# Editing a minibinder against a histidine phosphatase family protein

This site asks a binder to satisfy several kinds of chemistry at once. The target, a histidine phosphatase family protein from Acanthopleuribacteraceae, presents a cluster of arginines and histidines beside a surface that mixes acidic, polar and nonpolar groups. Covering these groups strips away water, so the binder must supply suitable partners in its place.

Target sequence: MRFMMLLMMAMGIWVQAGEVTLVYLVRHAEKVDSSDDAGLTEAGQARADKLATFFSRIPLAGVYATEYKRTQLTAAPVAKVAGQSVTVIGAREAGSLVKAVHAAKGKALFVAGHSNTVPQLIEMLGGPEVHIDHADYDNLFLLMIHDDRAVLQNFRFTP

Starting binder, 92 residues: MKTKKEYFKEFLDYAFGYAKVVRAIVSTDEDDEEELKKLRKKAKELGDEIKKLAKLAGISEEEAKKYKIFIILIVFMFDSDEEAYEVVKKQL

Here is the predicted structure of the unmutated complex.
Amino acid sequence: MRFMMLLMMAMGIWVQAGEVTLVYLVRHAEKVDSSDDAGLTEAGQARADKLATFFSRIPLAGVYATEYKRTQLTAAPVAKVAGQSVTVIGAREAGSLVKAVHAAKGKALFVAGHSNTVPQLIEMLGGPEVHIDHADYDNLFLLMIHDDRAVLQNFRFTP
Amino acid sequence: MKTKKEYFKEFLDYAFGYAKVVRAIVSTDEDDEEELKKLRKKAKELGDEIKKLAKLAGISEEEAKKYKIFIILIVFMFDSDEEAYEVVKKQL
Repeated sequence: MRFMMLLMMAMGIWVQAGEVTLVYLVRHAEKVDSSDDAGLTEAGQARADKLATFFSRIPLAGVYATEYKRTQLTAAPVAKVAGQSVTVIGAREAGSLVKAVHAAKGKALFVAGHSNTVPQLIEMLGGPEVHIDHADYDNLFLLMIHDDRAVLQNFRFTP
Repeated sequence: MKTKKEYFKEFLDYAFGYAKVVRAIVSTDEDDEEELKKLRKKAKELGDEIKKLAKLAGISEEEAKKYKIFIILIVFMFDSDEEAYEVVKKQL
């Protein structure tokens, strides 16, 4: 039974006709240092606040971050304007995020991740290969999922 | 001279290796630029081989992408690589 569900998921089980799932993905905003518990710089905080302004009129069914403080701080202003709490899914638990996306068919989600995890999440969701340079914080990805196909848009987002 | 079935088995083996590299990438500190560069290079090399093997096995590019994504999801879902590999073999 689990094998059938997994195979159906991999073969495009989200084929519930007419529904488009929207997944917005960002790398966390600028961090103060390389520590695991690093917060955001002043520029990073301004970026997070501007993201919240962008999403203030976009209905979101969920807002996700990893266990790292920097992703949660990036997501928190967006979650607030969306009337959501930040849901934590570990950076290594990409499969759990993919499940959450499939469960949210026809809805829109926001994801704050890392320069190494966001490209892999996009691929796991059926999107194209992308790369985020280590110094690049200006990507706002939108993955549009319909049936077994995914189309990616990248909005450059400079605060 | 290999059969299409033998090429398909090689395709699955390389796709499993690719999925393990994907797991390594997401598990590596994003600031470890040197290690991530090595892992991304390995992922590209495996990806190129997967495309060649899929063609030899008679699998379309679209089908190969779906198999690759499925194998990635299995690797993330199971506690051990041996368990994940047995699942892949049983389903495909």

Every structure and outcome here is a prediction, with no affinity measurement behind it. Each trial edits the baseline, meaning the best design so far, and is compared with it.

## Trial 1: E30D

Problem. Binder loop residue E30 forms salt bridges with target R27 and R70, hydrogen-bonds to H28, H114 and S115, and packs against both histidines. Does the E30D variant hold the target more tightly?

Solution. Seemingly not; its predicted grip loosens greatly, and the baseline stays. No reliable binding pose emerges. Aspartate keeps the charge but is one methylene shorter, probably too short to reach all these partners.

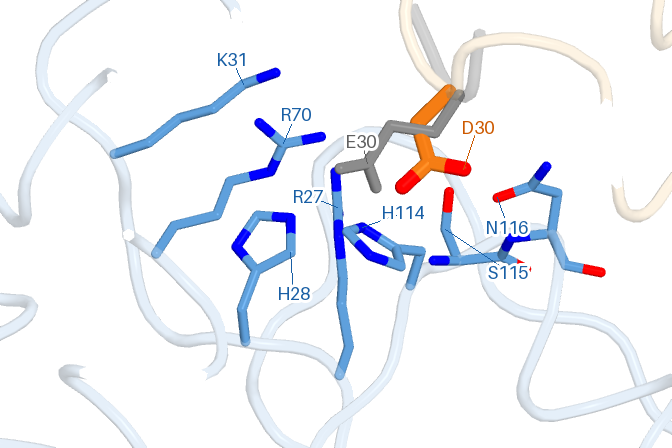
E30D is laid onto the earlier pose, with the old side chain gray, the new one orange and target residues, including R27, H28, R70 and H114, blue. Only one of the repeated predictions is pictured each time, with dashes for its possible hydrogen bonds; some don't hold up in repeat predictions, and the text doesn't count them.

## Trial 2: L73N

Problem. L73, in the binder's third helix, packs against target V98. Is there any binding benefit from L73N?

Solution. Yes, a predicted benefit, and L73N joins the baseline. N73 hydrogen-bonds to the backbone of target M124. Binder K68 also gains a salt bridge with target E129, and binder I69 meets target G126. The small amide may anchor this helix in a more favorable position.

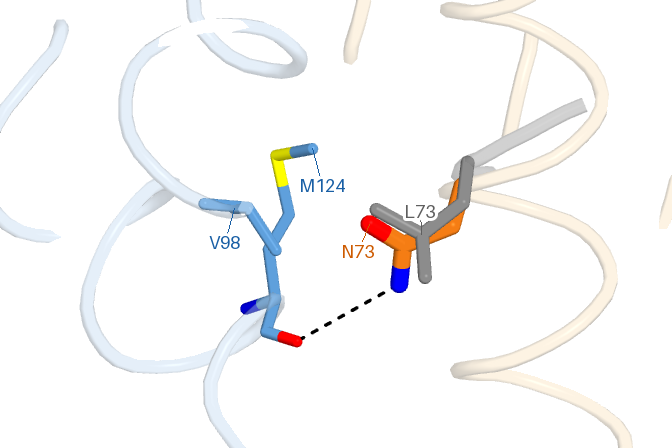
L73N is shown with target V98 and M124.

## Trial 3: E30N

Problem. Binder E30 still pairs with target R27 and R70 and hydrogen-bonds to H28, H114 and S115. Is E30N harmful or helpful to the complex?

Solution. Very harmful, by prediction, so E30 stays. The variant cannot be placed with confidence. Asparagine can hydrogen-bond, but it likely lacks both the reach and the charge this pocket needs.

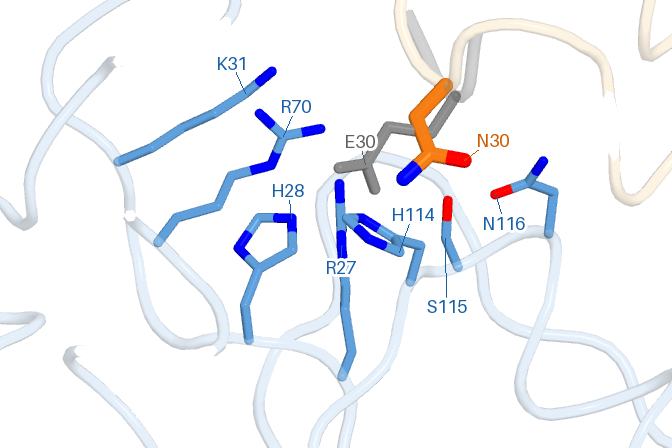
E30N is laid onto the earlier pose among target R27, H28, R70, H114 and S115.

## Trial 4: K65T+N73W

Problem. In the binder's third helix, K65 and N73 hydrogen-bond to the backbone of target G126 and M124, respectively. Does K65T+N73W show enhanced affinity over the baseline?

Solution. No, predicted affinity is greatly diminished, and neither edit is kept. T65 has no stable contact, W73 lies against target M11 and K99, and binder K68 loses its salt bridge with target E129. The new packing apparently cannot replace these polar links, though the two edits' effects cannot be separated.

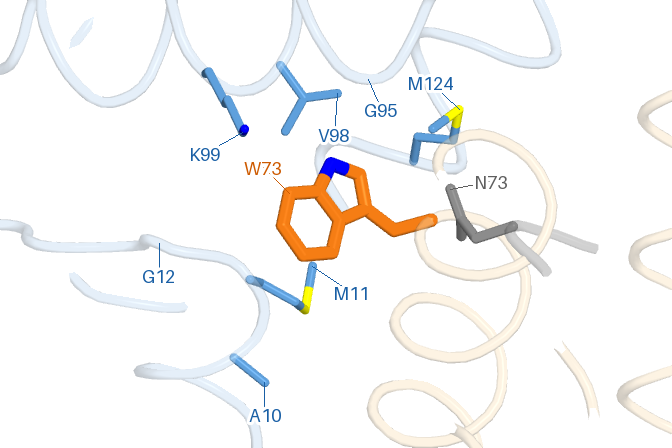
N73W is shown with nearby target residues, including M11, V98, K99 and M124.

## Trial 5: E33T+I72K

Problem. Binder E33, in the second helix, rests on target H134, while binder I72, in the third, packs against target E123 and M124. Where does E33T+I72K stand relative to the baseline?

Solution. Behind it in predicted binding, so both edits are dropped. T33 still touches H134. K72 still meets M124 and adds a hydrogen bond to target Q120 and a salt bridge with E123. However, binder K68 loses its own bridge to E123, binder Y18 stops packing there, and binder I25 leaves Q120. The new lysine may displace existing partners, although E33T could also contribute.

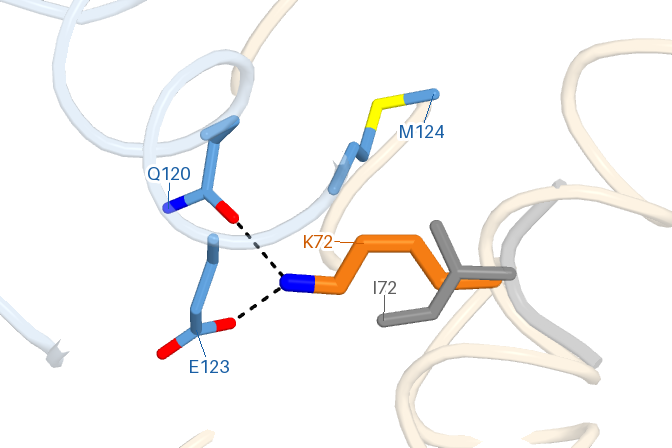
I72K is shown with target Q120, E123 and M124.

## Trial 6: S27A

Problem. S27, in the binder's first helix, lies against target R92. If the baseline acquires S27A, which way does binding move?

Solution. Most likely far downward, and S27 stays. A27 still packs against R92 and adds a hydrogen bond to it through its own backbone. These contacts do not explain the predicted drop.

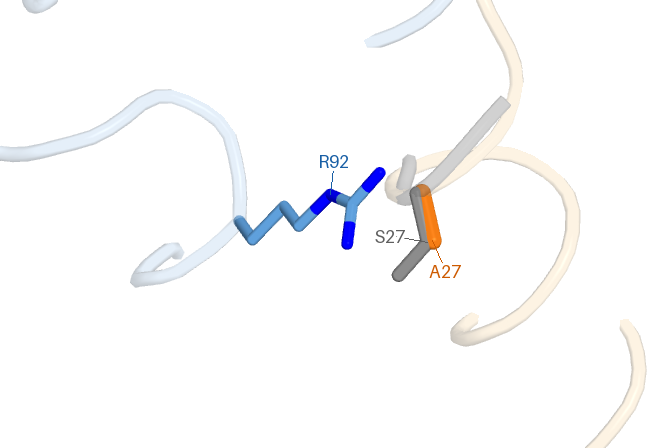
S27A is shown beside target R92.

## Trial 7: Y18R

Problem. Y18, in the binder's first helix, hydrogen-bonds to target E123 and packs against it. Does the Y18R variant hold on more tightly?

Solution. Seemingly yes, in the prediction, and Y18R is carried forward. R18 forms salt bridges with both target E123 and E129. A long, positively charged side chain probably suits this acidic pair better than a neutral hydroxyl does.

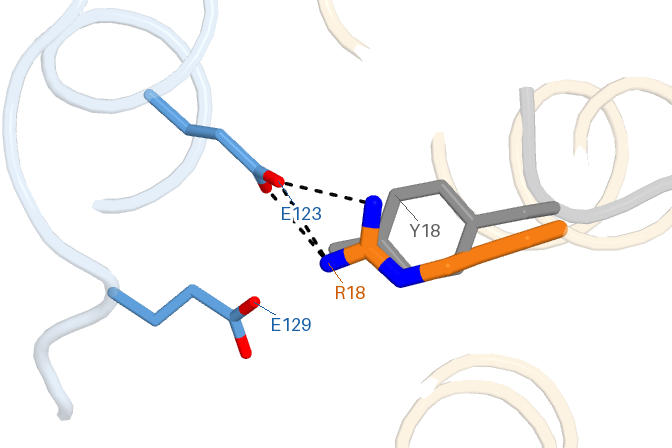
Y18R is shown with target E123 and E129.

## Trial 8: D29E

Problem. Binder loop residue D29 sits near target D36, another negative charge. Does D29E bring any binding benefit?

Solution. None; it is a large predicted liability and is dropped. E29 remains near D36, while binder E30 gains packing against target S115. The longer acid may worsen the repulsion or disturb the loop, but the contacts do not settle the cause.

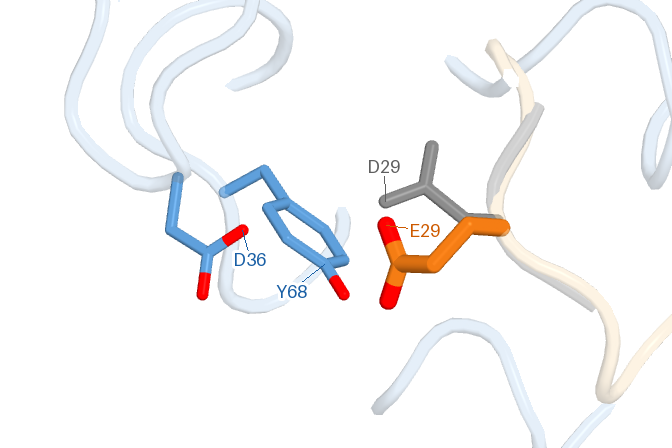
D29E is shown with target D36 and Y68.

## Trial 9: R40Y

Problem. R40, in the binder's second helix, packs against target H131. Is R40Y harmful or helpful to the complex?

Solution. Helpful, as modelled, and R40Y enters the baseline. Y40 also rests on H131, and binder I25 picks up packing against target N116. An aromatic ring may fit the histidine better than a flexible, charged arginine does.

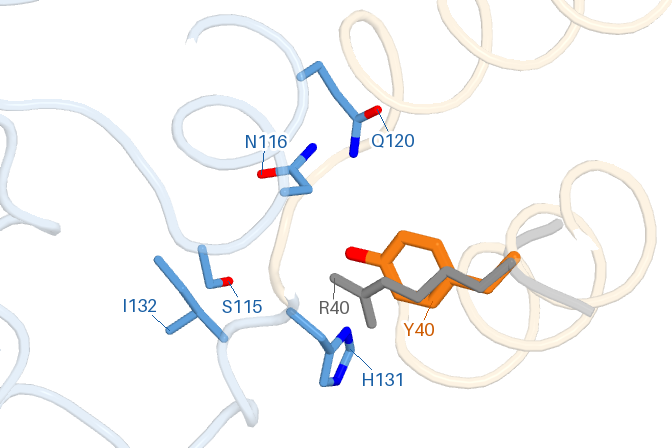
R40Y is shown with target residues including N116, Q120 and H131.

## Trial 10: S27A

Problem. Binder S27 still lies against target R92, but the baseline now includes Y18R+R40Y. Does S27A enhance affinity here?

Solution. No, predicted affinity is comparable, and the baseline stays. A27 makes the same packing contact and backbone hydrogen bond with R92 as in trial 6. The different outcome may reflect the surrounding sequence or variability in the predictions, so the hydroxyl cannot be called essential.

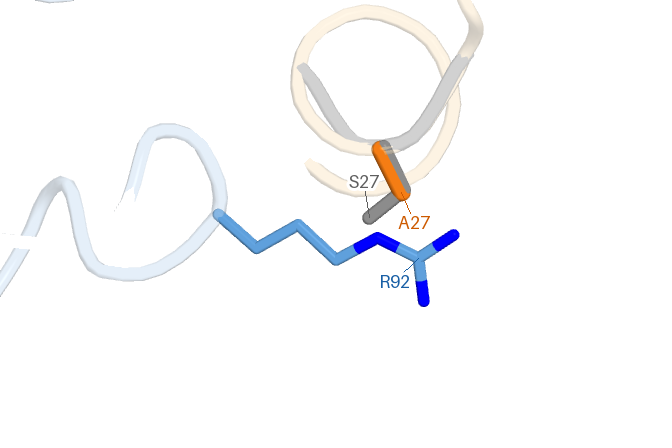
S27A is shown with target R92.

## Trial 11: R18F

Problem. Binder R18 forms salt bridges with target E123 and E129. Where does R18F stand relative to the baseline?

Solution. Far behind in predicted binding, so R18 remains. F18 merely packs against E123. Binder V26 trades target R92 for T117, and the backbone of binder S27 gains a hydrogen bond to R92. Binder I69 and I72 lose their packing on target M124 and E123, respectively. Tyrosine and phenylalanine both trail arginine here, suggesting that charge matters more than an aromatic surface.

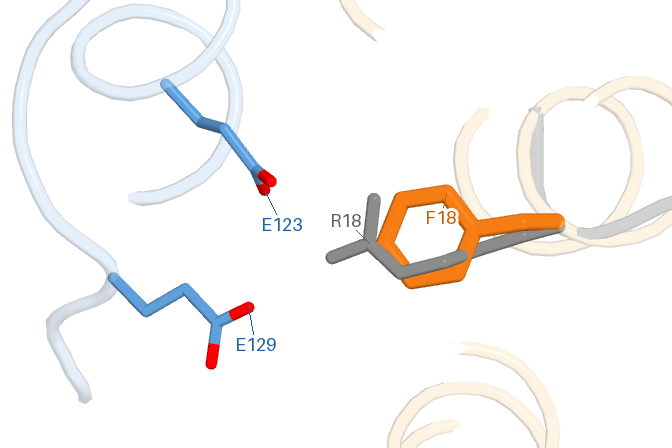
R18F is shown with target E123 and E129.

## Trial 12: E30N+E33Q

Problem. Binder E30 occupies the pocket around target R27 and R70, and binder E33 touches target H134. If the baseline acquires E30N+E33Q, which way does binding move?

Solution. Sharply downward, the prediction suggests, and neither edit is kept. No dependable pose is found. E30N alone had this effect in trial 3, so it is the likely cause, and little can be learned about E33Q.

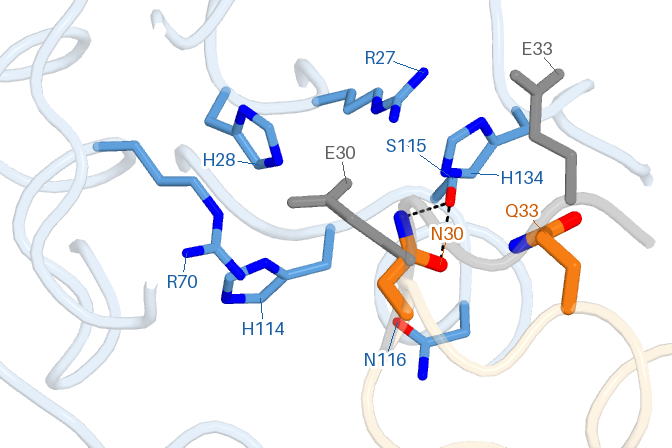
E30N+E33Q is laid onto the earlier pose near target R27, R70, H114 and H134.

## Trial 13: T28S

Problem. Binder loop residue T28 hydrogen-bonds through its backbone to target N116. Does the T28S variant hold on more tightly?

Solution. Seemingly not; its predicted grip stays similar, and T28 is retained. S28 makes the same bond, which presumably has no need of threonine's methyl group.

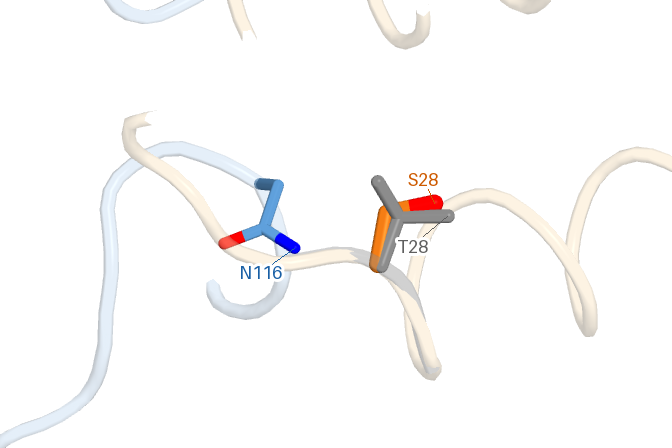
T28S is shown beside target N116.

## Trial 14: M77E+D79E

Problem. Neither binder M77, in the third helix, nor binder D79, in the following loop, makes a lasting contact with the target. Is there any binding benefit from M77E+D79E?

Solution. Yes, a predicted benefit, and both edits are carried forward. Neither glutamate makes a lasting contact either, so the interface offers no direct explanation. Altered overall charge or local structure might contribute, and neither edit can be credited alone.

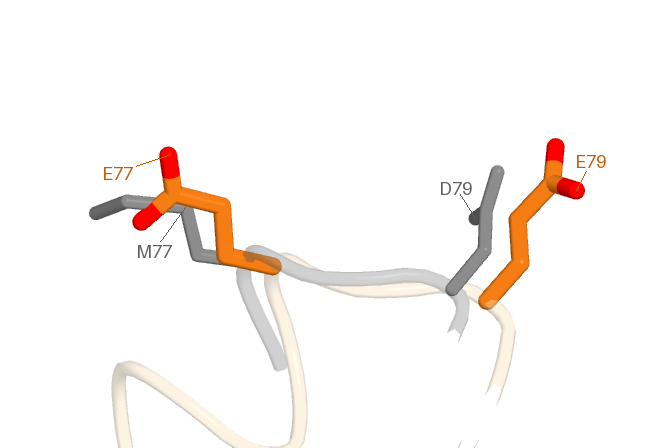
M77E+D79E is shown with no target residue close enough to draw.

## Trial 15: T28S

Problem. With M77E+D79E in place, the backbone of binder T28 still hydrogen-bonds to target N116. Is T28S harmful or helpful now?

Solution. Neither; it is predicted to be roughly neutral, and the baseline stays. S28 preserves the bond, again suggesting that the backbone does the work.

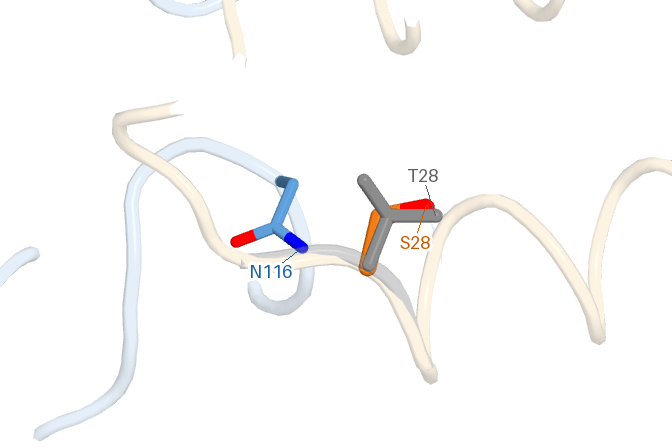
T28S is shown with target N116.

## What this target wants from a binder

The best design carries Y18R+R40Y+L73N+M77E+D79E. It has a confidently modelled interface and is predicted to bind far better than the starting design.

Final sequence: MKTKKEYFKEFLDYAFGRAKVVRAIVSTDEDDEEELKKLYKKAKELGDEIKKLAKLAGISEEEAKKYKIFIINIVFEFESDEEAYEVVKKQL

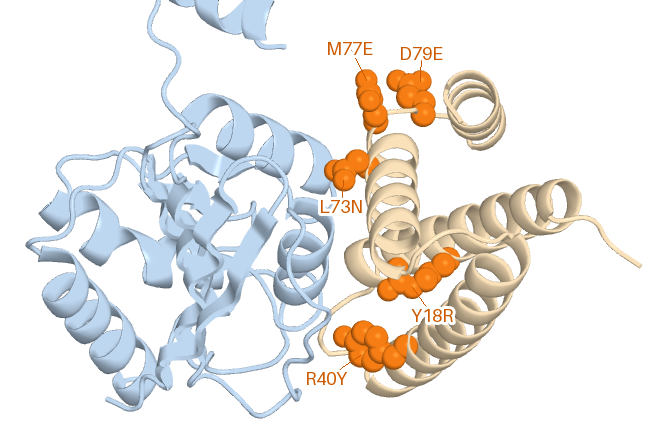
The final complex is shown with the target pale blue, the binder pale orange and the side chains that differ from the start as orange spheres.

Above all, the predictions favor glutamate at binder position 30, with the length and charge to engage target R27, R70 and their neighbors. In the same loop, they prefer aspartate to glutamate at 29 and accept threonine or serine at 28.

They also favor arginine at binder 18, sharing target E123 and E129 with binder K68, tyrosine at 40 against target H131, and asparagine at 73 against the backbone of target M124. Binder I69, I72 and F76 supply nonpolar packing around M124, and binder V22, I25 and V26 do so around target Q120, though their individual contributions remain untested. The M77E+D79E pair is favored for unclear reasons.

The predictions argue against shorter side chains at binder 30, uncharged rings at 18, and the pairs K65T+N73W and E33T+I72K. Alanine at 27 offers no predicted gain and may carry a large cost.